Substitutions in a minibinder against a putative thioesterase

The target was a putative thioesterase superfamily protein from Bacillota.

Target sequence: MSKVILSEVMMPSQTNPSGNVHGGELMKMMDSTAYAAARKYAKTNVVTARVDELEFHTPIMIGDLVTCTAEVIYVGHSSIEVAVNVEVEALDLGSSTPVHALSAYFTMVALDRNGRPRPVPPLKLETEEAKAAFEEGRKRHEMYHERKKMKQNKQ

Starting binder sequence: EEEEEFVQDFEKDGIKMRITQRIKRKGDNIISYRMYIELDFSPDFDPDDYRKIFEELILEFFN

All structures were computed, and every statement about binding was inferred from them rather than measured.

The first mutant combined E38D and L39F in the binder's third strand. Glu38 had rested against target Tyr144, while Leu39 lay on target Thr48 and Ala49 and formed a backbone hydrogen bond with Ala49. As a result of the pair, predicted affinity held, and the starting sequence remained the working design. The shorter Asp38 only grazed target Ala49 and Arg50. Phe39 kept the leucine's contacts, probably because backbone pairing depends little on the side chain.

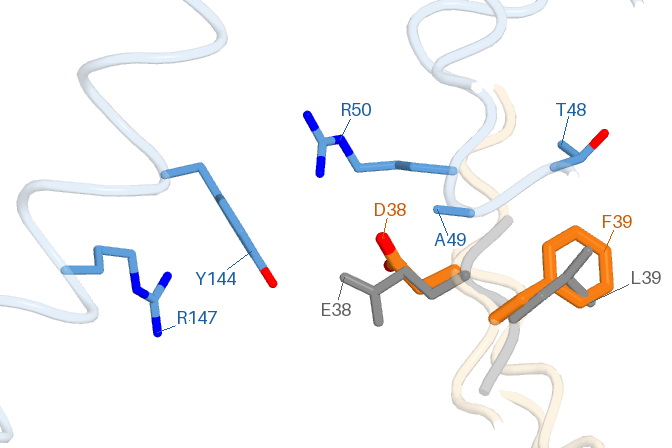
L39F and E38D near target Thr48, Ala49, Arg50, Tyr144 and Arg147, with old side chains gray, new ones orange and target residues blue. The close-ups each come from a single predicted structure, whose polar contacts are dashed; the text follows the consensus of the predictions, so the two can differ.

R22D reversed a charge in the second strand, where Arg22 had sat near the similarly charged target Arg147. This variant behaved in the prediction as a binder equivalent to the working design and was not retained. Asp22 hardly reached Arg147, so the opposite charges may have been too far apart to help.

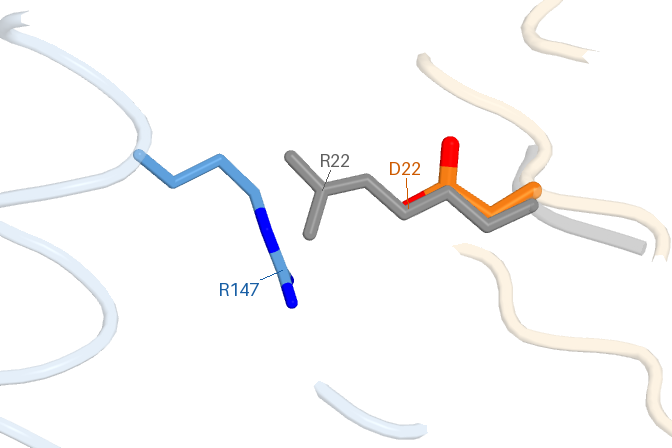
R22D beside target Arg147.

E38H was paired with F62L. Glu38 had contacted target Tyr144, and Phe62, near the end of the binder's helix, had covered target Gly23, Gly24, Met27 and Phe56. On this prediction, the pair would make binding weaker, and it was discarded. The binder could not be placed reliably on the target, leaving no new contacts to interpret. Loss of the aromatic ring was a possible cause, but His38 could not be excluded.

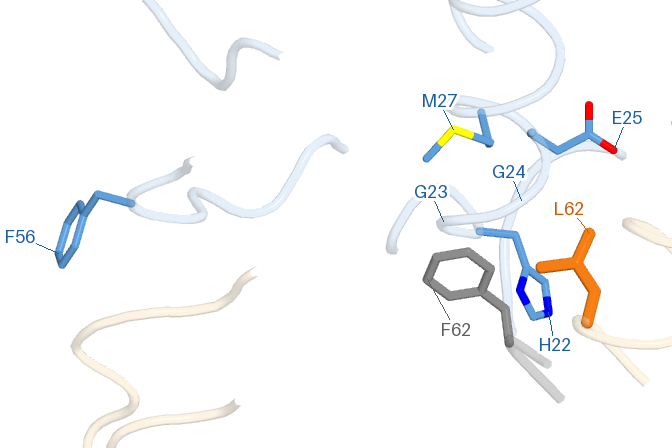
F62L with target His22, Gly23, Gly24, Glu25, Met27 and Phe56.

The next mutant carried M35L and E55S. Met35 had paired its backbone with target Glu53 and Leu54 and leaned on Leu54, while binder Glu55, in the helix, lay against target Lys28. Predicted affinity held after these substitutions, and neither was kept. Leu35 lost the bond to Glu53 but retained Leu54 and reached target Phe56, and Ser55 still touched Lys28. One hydrophobic side chain apparently could replace another at position 35.

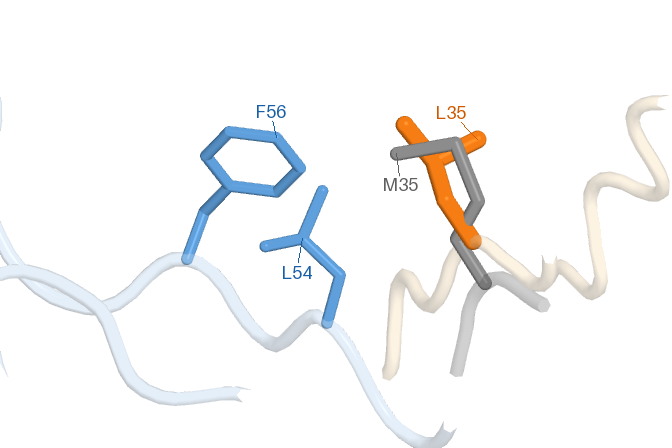
M35L beside target Leu54 and Phe56.

Y33R altered a third-strand tyrosine that had only brushed target Leu54 and Glu55. The variant behaved as a greatly improved binder in the prediction and became the working design. Arg33 made similarly faint contacts, now extending to target Phe56, which did not explain so large a gain. Attraction to the acidic target Glu55, or better settling of the strand, may have contributed.

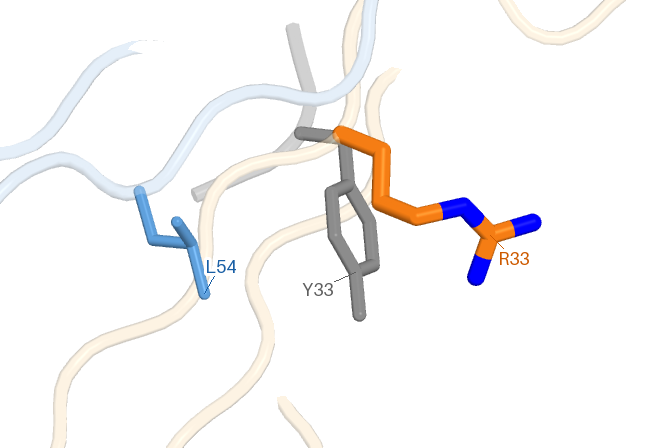
Y33R beside target Leu54.

I37Q and F62L were introduced together on this background. Ile37 had contacted target Val51 through both backbone and side chain, and Phe62 had covered target Gly23, Gly24, Met27 and Phe56. On this prediction, the pair would make binding much weaker, and it was rejected. Gln37 stayed on Val51, but Leu62 touched only target His22, Gly23 and Gly24. Binder Met35 lost target Leu54, and salt bridges nearby rearranged. Either a polar group against valine or reduced hydrophobic cover at position 62 could have been responsible.

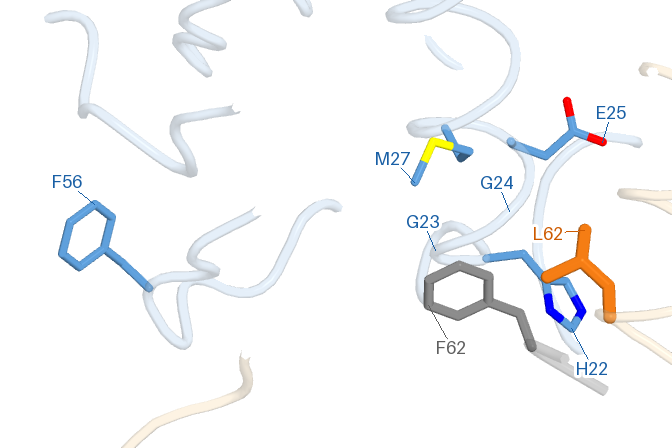
F62L among target His22, Gly23, Gly24, Glu25, Met27 and Phe56.

Another mutant joined E38F with Y50N. Glu38 had contacted target Tyr144 and formed a salt bridge with target Arg147. Tyr50, in the helix, had hydrogen-bonded to target Asp31 and Thr48 and rested on Val47 and Thr48. With both changed, predicted affinity held, and the working design stood. Phe38 kept Tyr144, Asn50 kept only Val47, and binder Phe54 gained contact with Thr48. The lost polar bonds seemed dispensable or were offset by the new packing.

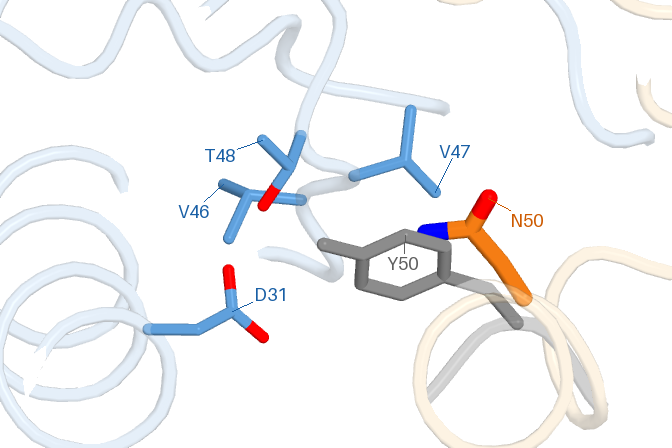
Y50N with target Asp31, Val46, Val47 and Thr48.

R34K was combined with L59F. Arg34 had lain against target Glu55 in a salt bridge, and Leu59, in the helix, had touched target Gly24. The variant behaved as an improved binder in the model, and both substitutions entered the working design. Lys34 preserved the salt bridge, while Phe59 spread over target His22, Gly24 and Glu25. Glycine leaves backbone exposed for a flat ring to cover, which made Phe59 a plausible contributor, although neither substitution was tested alone.

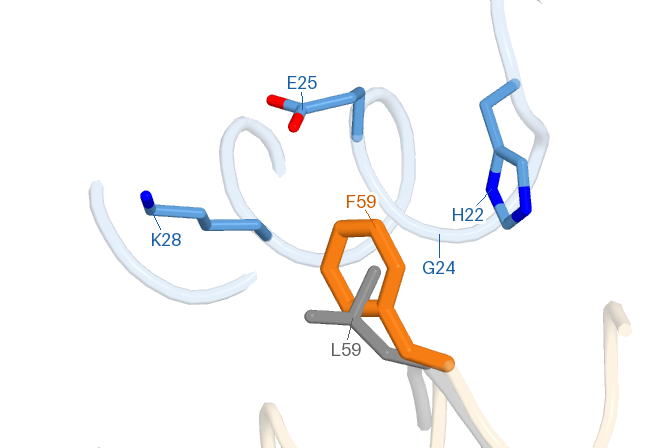
L59F near target His22, Gly24, Glu25 and Lys28.

N63Q lengthened the binder's C-terminal residue, which had touched and hydrogen-bonded to target His22. On this prediction, it would make binding no different, and it was not adopted. Gln63 lost the bond and scarcely met His22, suggesting that this terminal interaction contributed little.

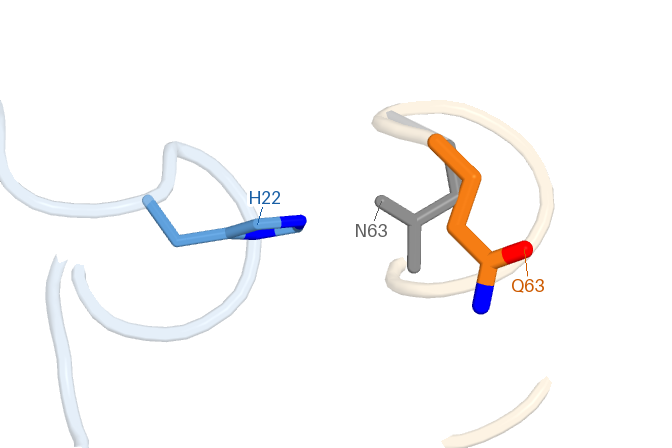
N63Q beside target His22.

S32Y was tested with E55D. Binder Ser32 had made marginal contact with target Glu55, and binder Glu55 had rested on target Lys28. As a result of these substitutions, predicted affinity decreased, and both were dropped. Tyr32 found no lasting partner on the target, while Asp55 still touched Lys28. The contacts did not explain the decline, though aspartate generally suits a helix less well than glutamate.

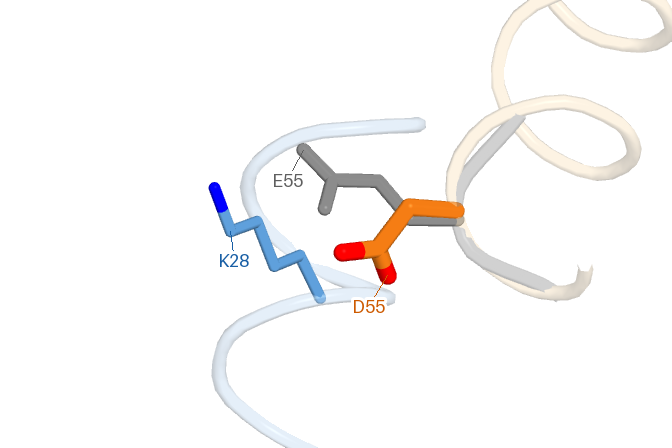
E55D beside target Lys28.

Y50G removed a side chain that had rested on target Val47 and Thr48 and hydrogen-bonded to Thr48. The variant was modelled as a binder equivalent to the working design, which therefore kept its tyrosine. Gly50 had no persistent contact with the target. Like the earlier Asn50 mutant, this suggested that the ring was not essential on this background.

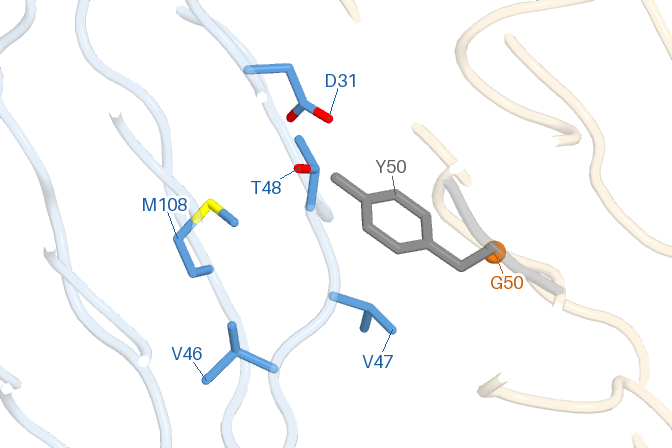
Y50G with target Asp31, Val46, Val47, Thr48 and Met108.

D40E and F41Y changed adjacent residues at the end of the third strand. Asp40 had formed a salt bridge with target Lys148, and Phe41 had lain on target Val47. On this prediction, the pair would make binding stronger, and both were carried forward. Glu40 made no consistent target contact, whereas Tyr41 kept Val47 and added a hydrogen bond to the backbone of target Thr48. Binder Phe62 also reached target His22, and Leu39 lost its packing against target Ala49. The added hydroxyl may have secured this end of the strand, but its effect was not isolated.

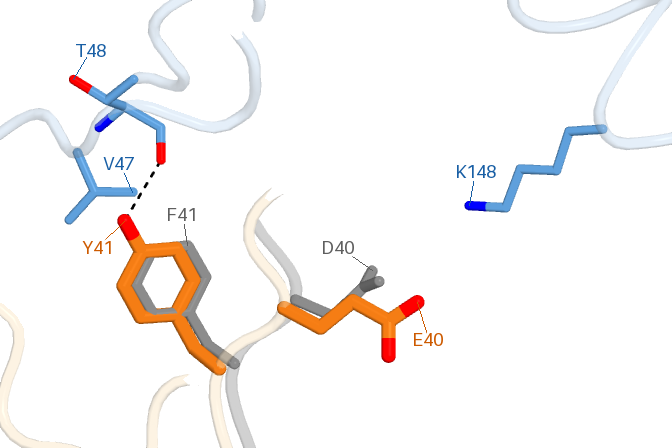
F41Y and D40E near target Val47, Thr48 and Lys148.

The following mutant carried S32E and M35I. Binder Ser32 had no regular target partner by this stage, and Met35 engaged target Leu54 through backbone and side chain. Predicted affinity held under these substitutions, so neither was retained. Glu32 remained unengaged, and Ile35 reproduced the methionine's contacts, as might be expected of a hydrophobic residue suited to strands. Binder Phe59 and Phe62 lost target His22 without evident cost.

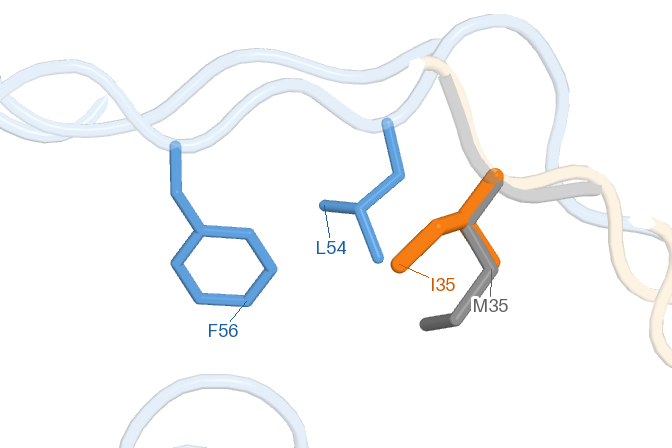
M35I beside target Leu54 and Phe56.

E38D was next paired with E55M. Glu38 had touched target Tyr144, and binder Glu55 had lain against target Lys28 in a salt bridge. The variant behaved computationally like the working design and did not replace it. Asp38 only skimmed target Ala49, Arg50 and Tyr144. Met55 rested on target Lys28 and Asp31, and binder Phe54 gained target Thr48, so added packing may have offset the lost charge pair.

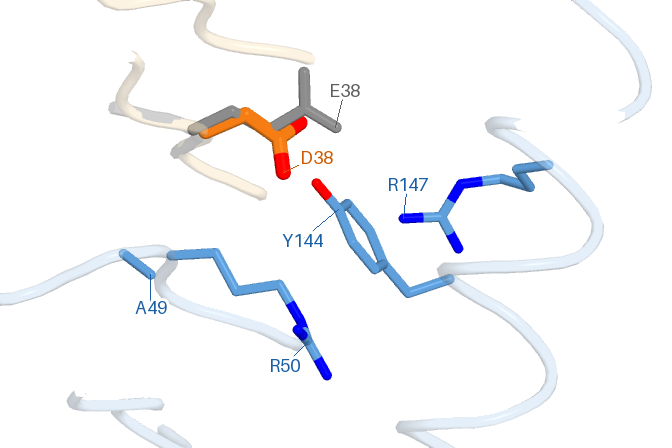
E38D with target Ala49, Arg50, Tyr144 and Arg147.

M35I and E38D were then combined, replacing the residues that contacted target Leu54 and Tyr144, respectively. On this prediction, they would make binding no different, and the working design was unchanged. Ile35 held Leu54, while Asp38 made only glancing contacts. Binder Leu39 regained packing against target Ala49, and Phe59 and Phe62 again lost target His22. Close contact with Tyr144 appeared unnecessary.

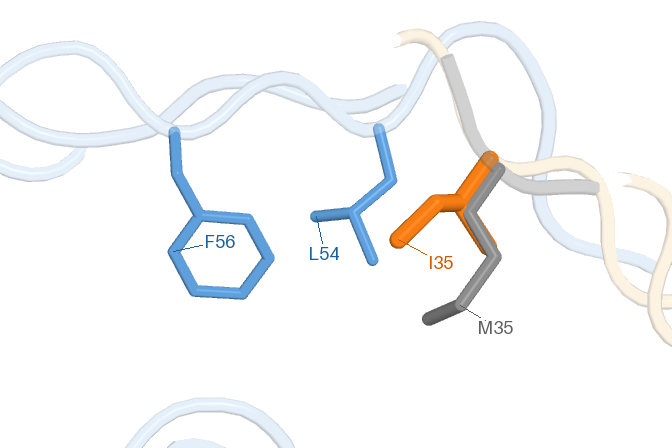
M35I near target Leu54 and Phe56.

I31L also accompanied E38D. Ile31 had no stable contact with the target, and Glu38 had rested on target Tyr144. As a result of the pair, predicted affinity was essentially unchanged, and neither was adopted. Leu31 stayed clear of the target, Asp38 again made only slight contacts, and binder Met35 gained a backbone hydrogen bond to target Glu53. A conservative exchange outside the contact surface presumably had little to disturb.

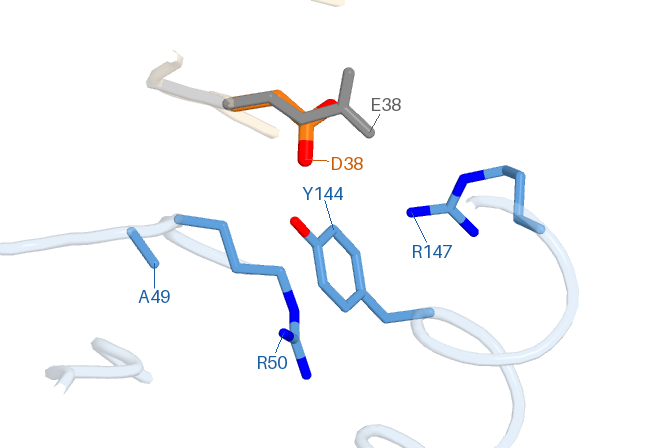
E38D near target Ala49, Arg50, Tyr144 and Arg147.

Y50R and R51K altered neighboring helix positions. Tyr50 had hydrogen-bonded to target Asp31 and Thr48 and lain against target Tyr35, Val47 and Thr48. Arg51 had bonded to target Ser32 and also touched Tyr35. The variant behaved as a severely compromised binder in the prediction and was rejected. Arg50 retained only Val47, and Lys51 only the Ser32 bond. Binder Glu55 lost its salt bridge to target Lys28 and lay near the like-charged target Asp31. Since glycine had been tolerated at position 50, a long charged side chain disturbing the helix seemed likelier than simple loss of the ring, though Lys51 might have contributed.

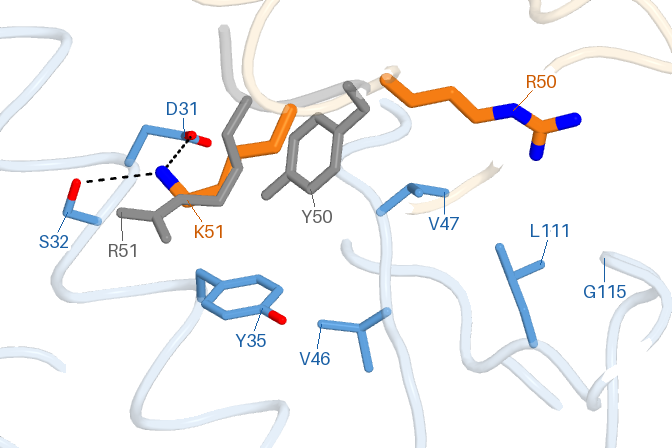
Y50R and R51K among target Asp31, Ser32, Tyr35, Val46, Val47, Leu111 and Gly115.

M35I was tested alone, replacing the methionine that paired with and leaned on target Leu54. On this prediction, it would leave binding no different, and Met35 was kept. Ile35 maintained both interactions, although binder Phe62 lost target His22. This supported the view that the site accepted hydrophobic side chains of varied shape.

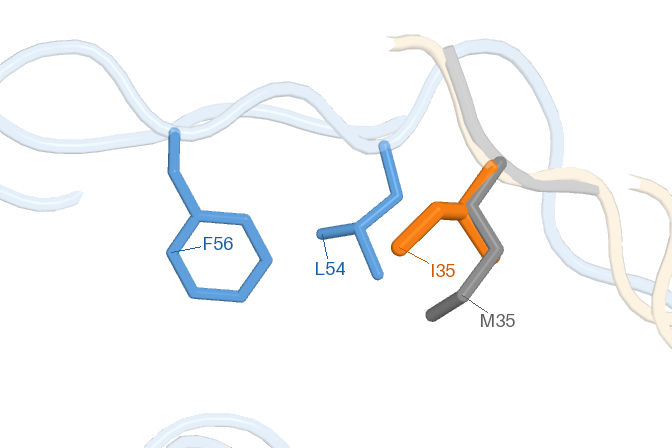
M35I with target Leu54 and Phe56.

Y41W was combined with Y50K. Tyr41 had rested on target Val47 and bonded to the Thr48 backbone, while Tyr50 had engaged target Asp31, Tyr35, Val47 and Thr48. As a result of these substitutions, predicted affinity decreased sharply, and both were discarded. Trp41 lay on target Val47 and Ala49 without the hydrogen bond, and Lys50 kept only Val47. Binder Glu55 again lost its salt bridge to target Lys28 and approached target Asp31. The resemblance to the Arg50 mutant suggested that a long cation fitted poorly here, but the bulkier Trp41 could also have been responsible.

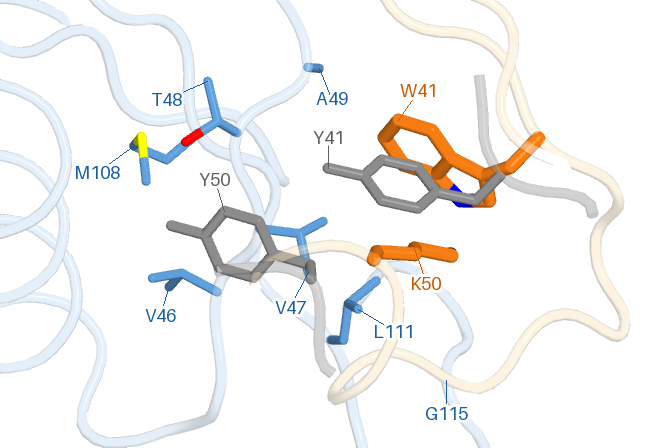
Y50K and Y41W among target Val46, Val47, Thr48, Ala49, Met108, Leu111 and Gly115.

The best design carried Y33R, R34K, D40E, F41Y and L59F. Its interface was modelled with confidence, and it was predicted to bind far better than the starting design.

Final binder sequence: EEEEEFVQDFEKDGIKMRITQRIKRKGDNIISRKMYIELEYSPDFDPDDYRKIFEELIFEFFN

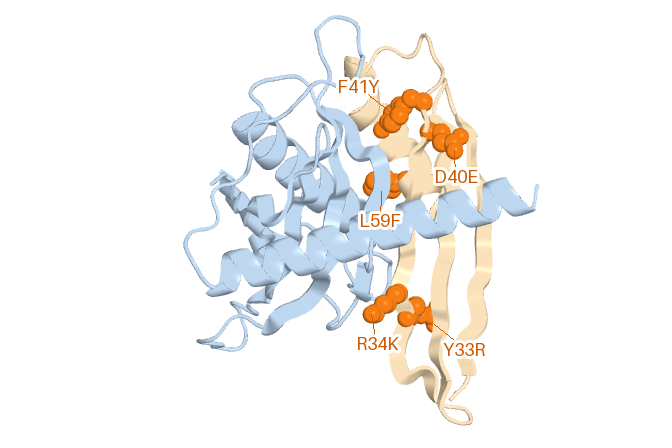
The whole final complex, with the target pale blue, the binder pale orange and side chains that differ from the start as orange spheres.

Overall, the predictions favored a binder strand paired with target Ala49, Val51 and Leu54 through the backbones of binder positions 39, 37 and 35, with hydrophobic side chains at each. Methionine, leucine and isoleucine all served at position 35. Arginine at position 33 gave the largest gain, for reasons the contacts left unclear. The other favored pairs supplied a positive residue at 34 facing target Glu55, phenylalanine at 59 over target Gly24, and tyrosine at 41 bonding to the target Thr48 backbone, alongside Glu40. In the helix, the best model also kept Arg51 at target Ser32, Phe54 on target Asp31, Ile58 on target Gly24 and Met27, and Phe62 across target Gly23, Met27 and Phe56.

Binder positions 22, 31 and 63 accepted the substitutions tried, as did position 38 for aspartate and phenylalanine, and 55 for serine and methionine. The predictions disfavored mutants with leucine at 62, or with arginine or lysine at 50, where small residues had been tolerated. Their partner substitutions, E38H, I37Q, R51K and Y41W, remained suspect, as did the S32Y and E55D pair, because none was tested separately.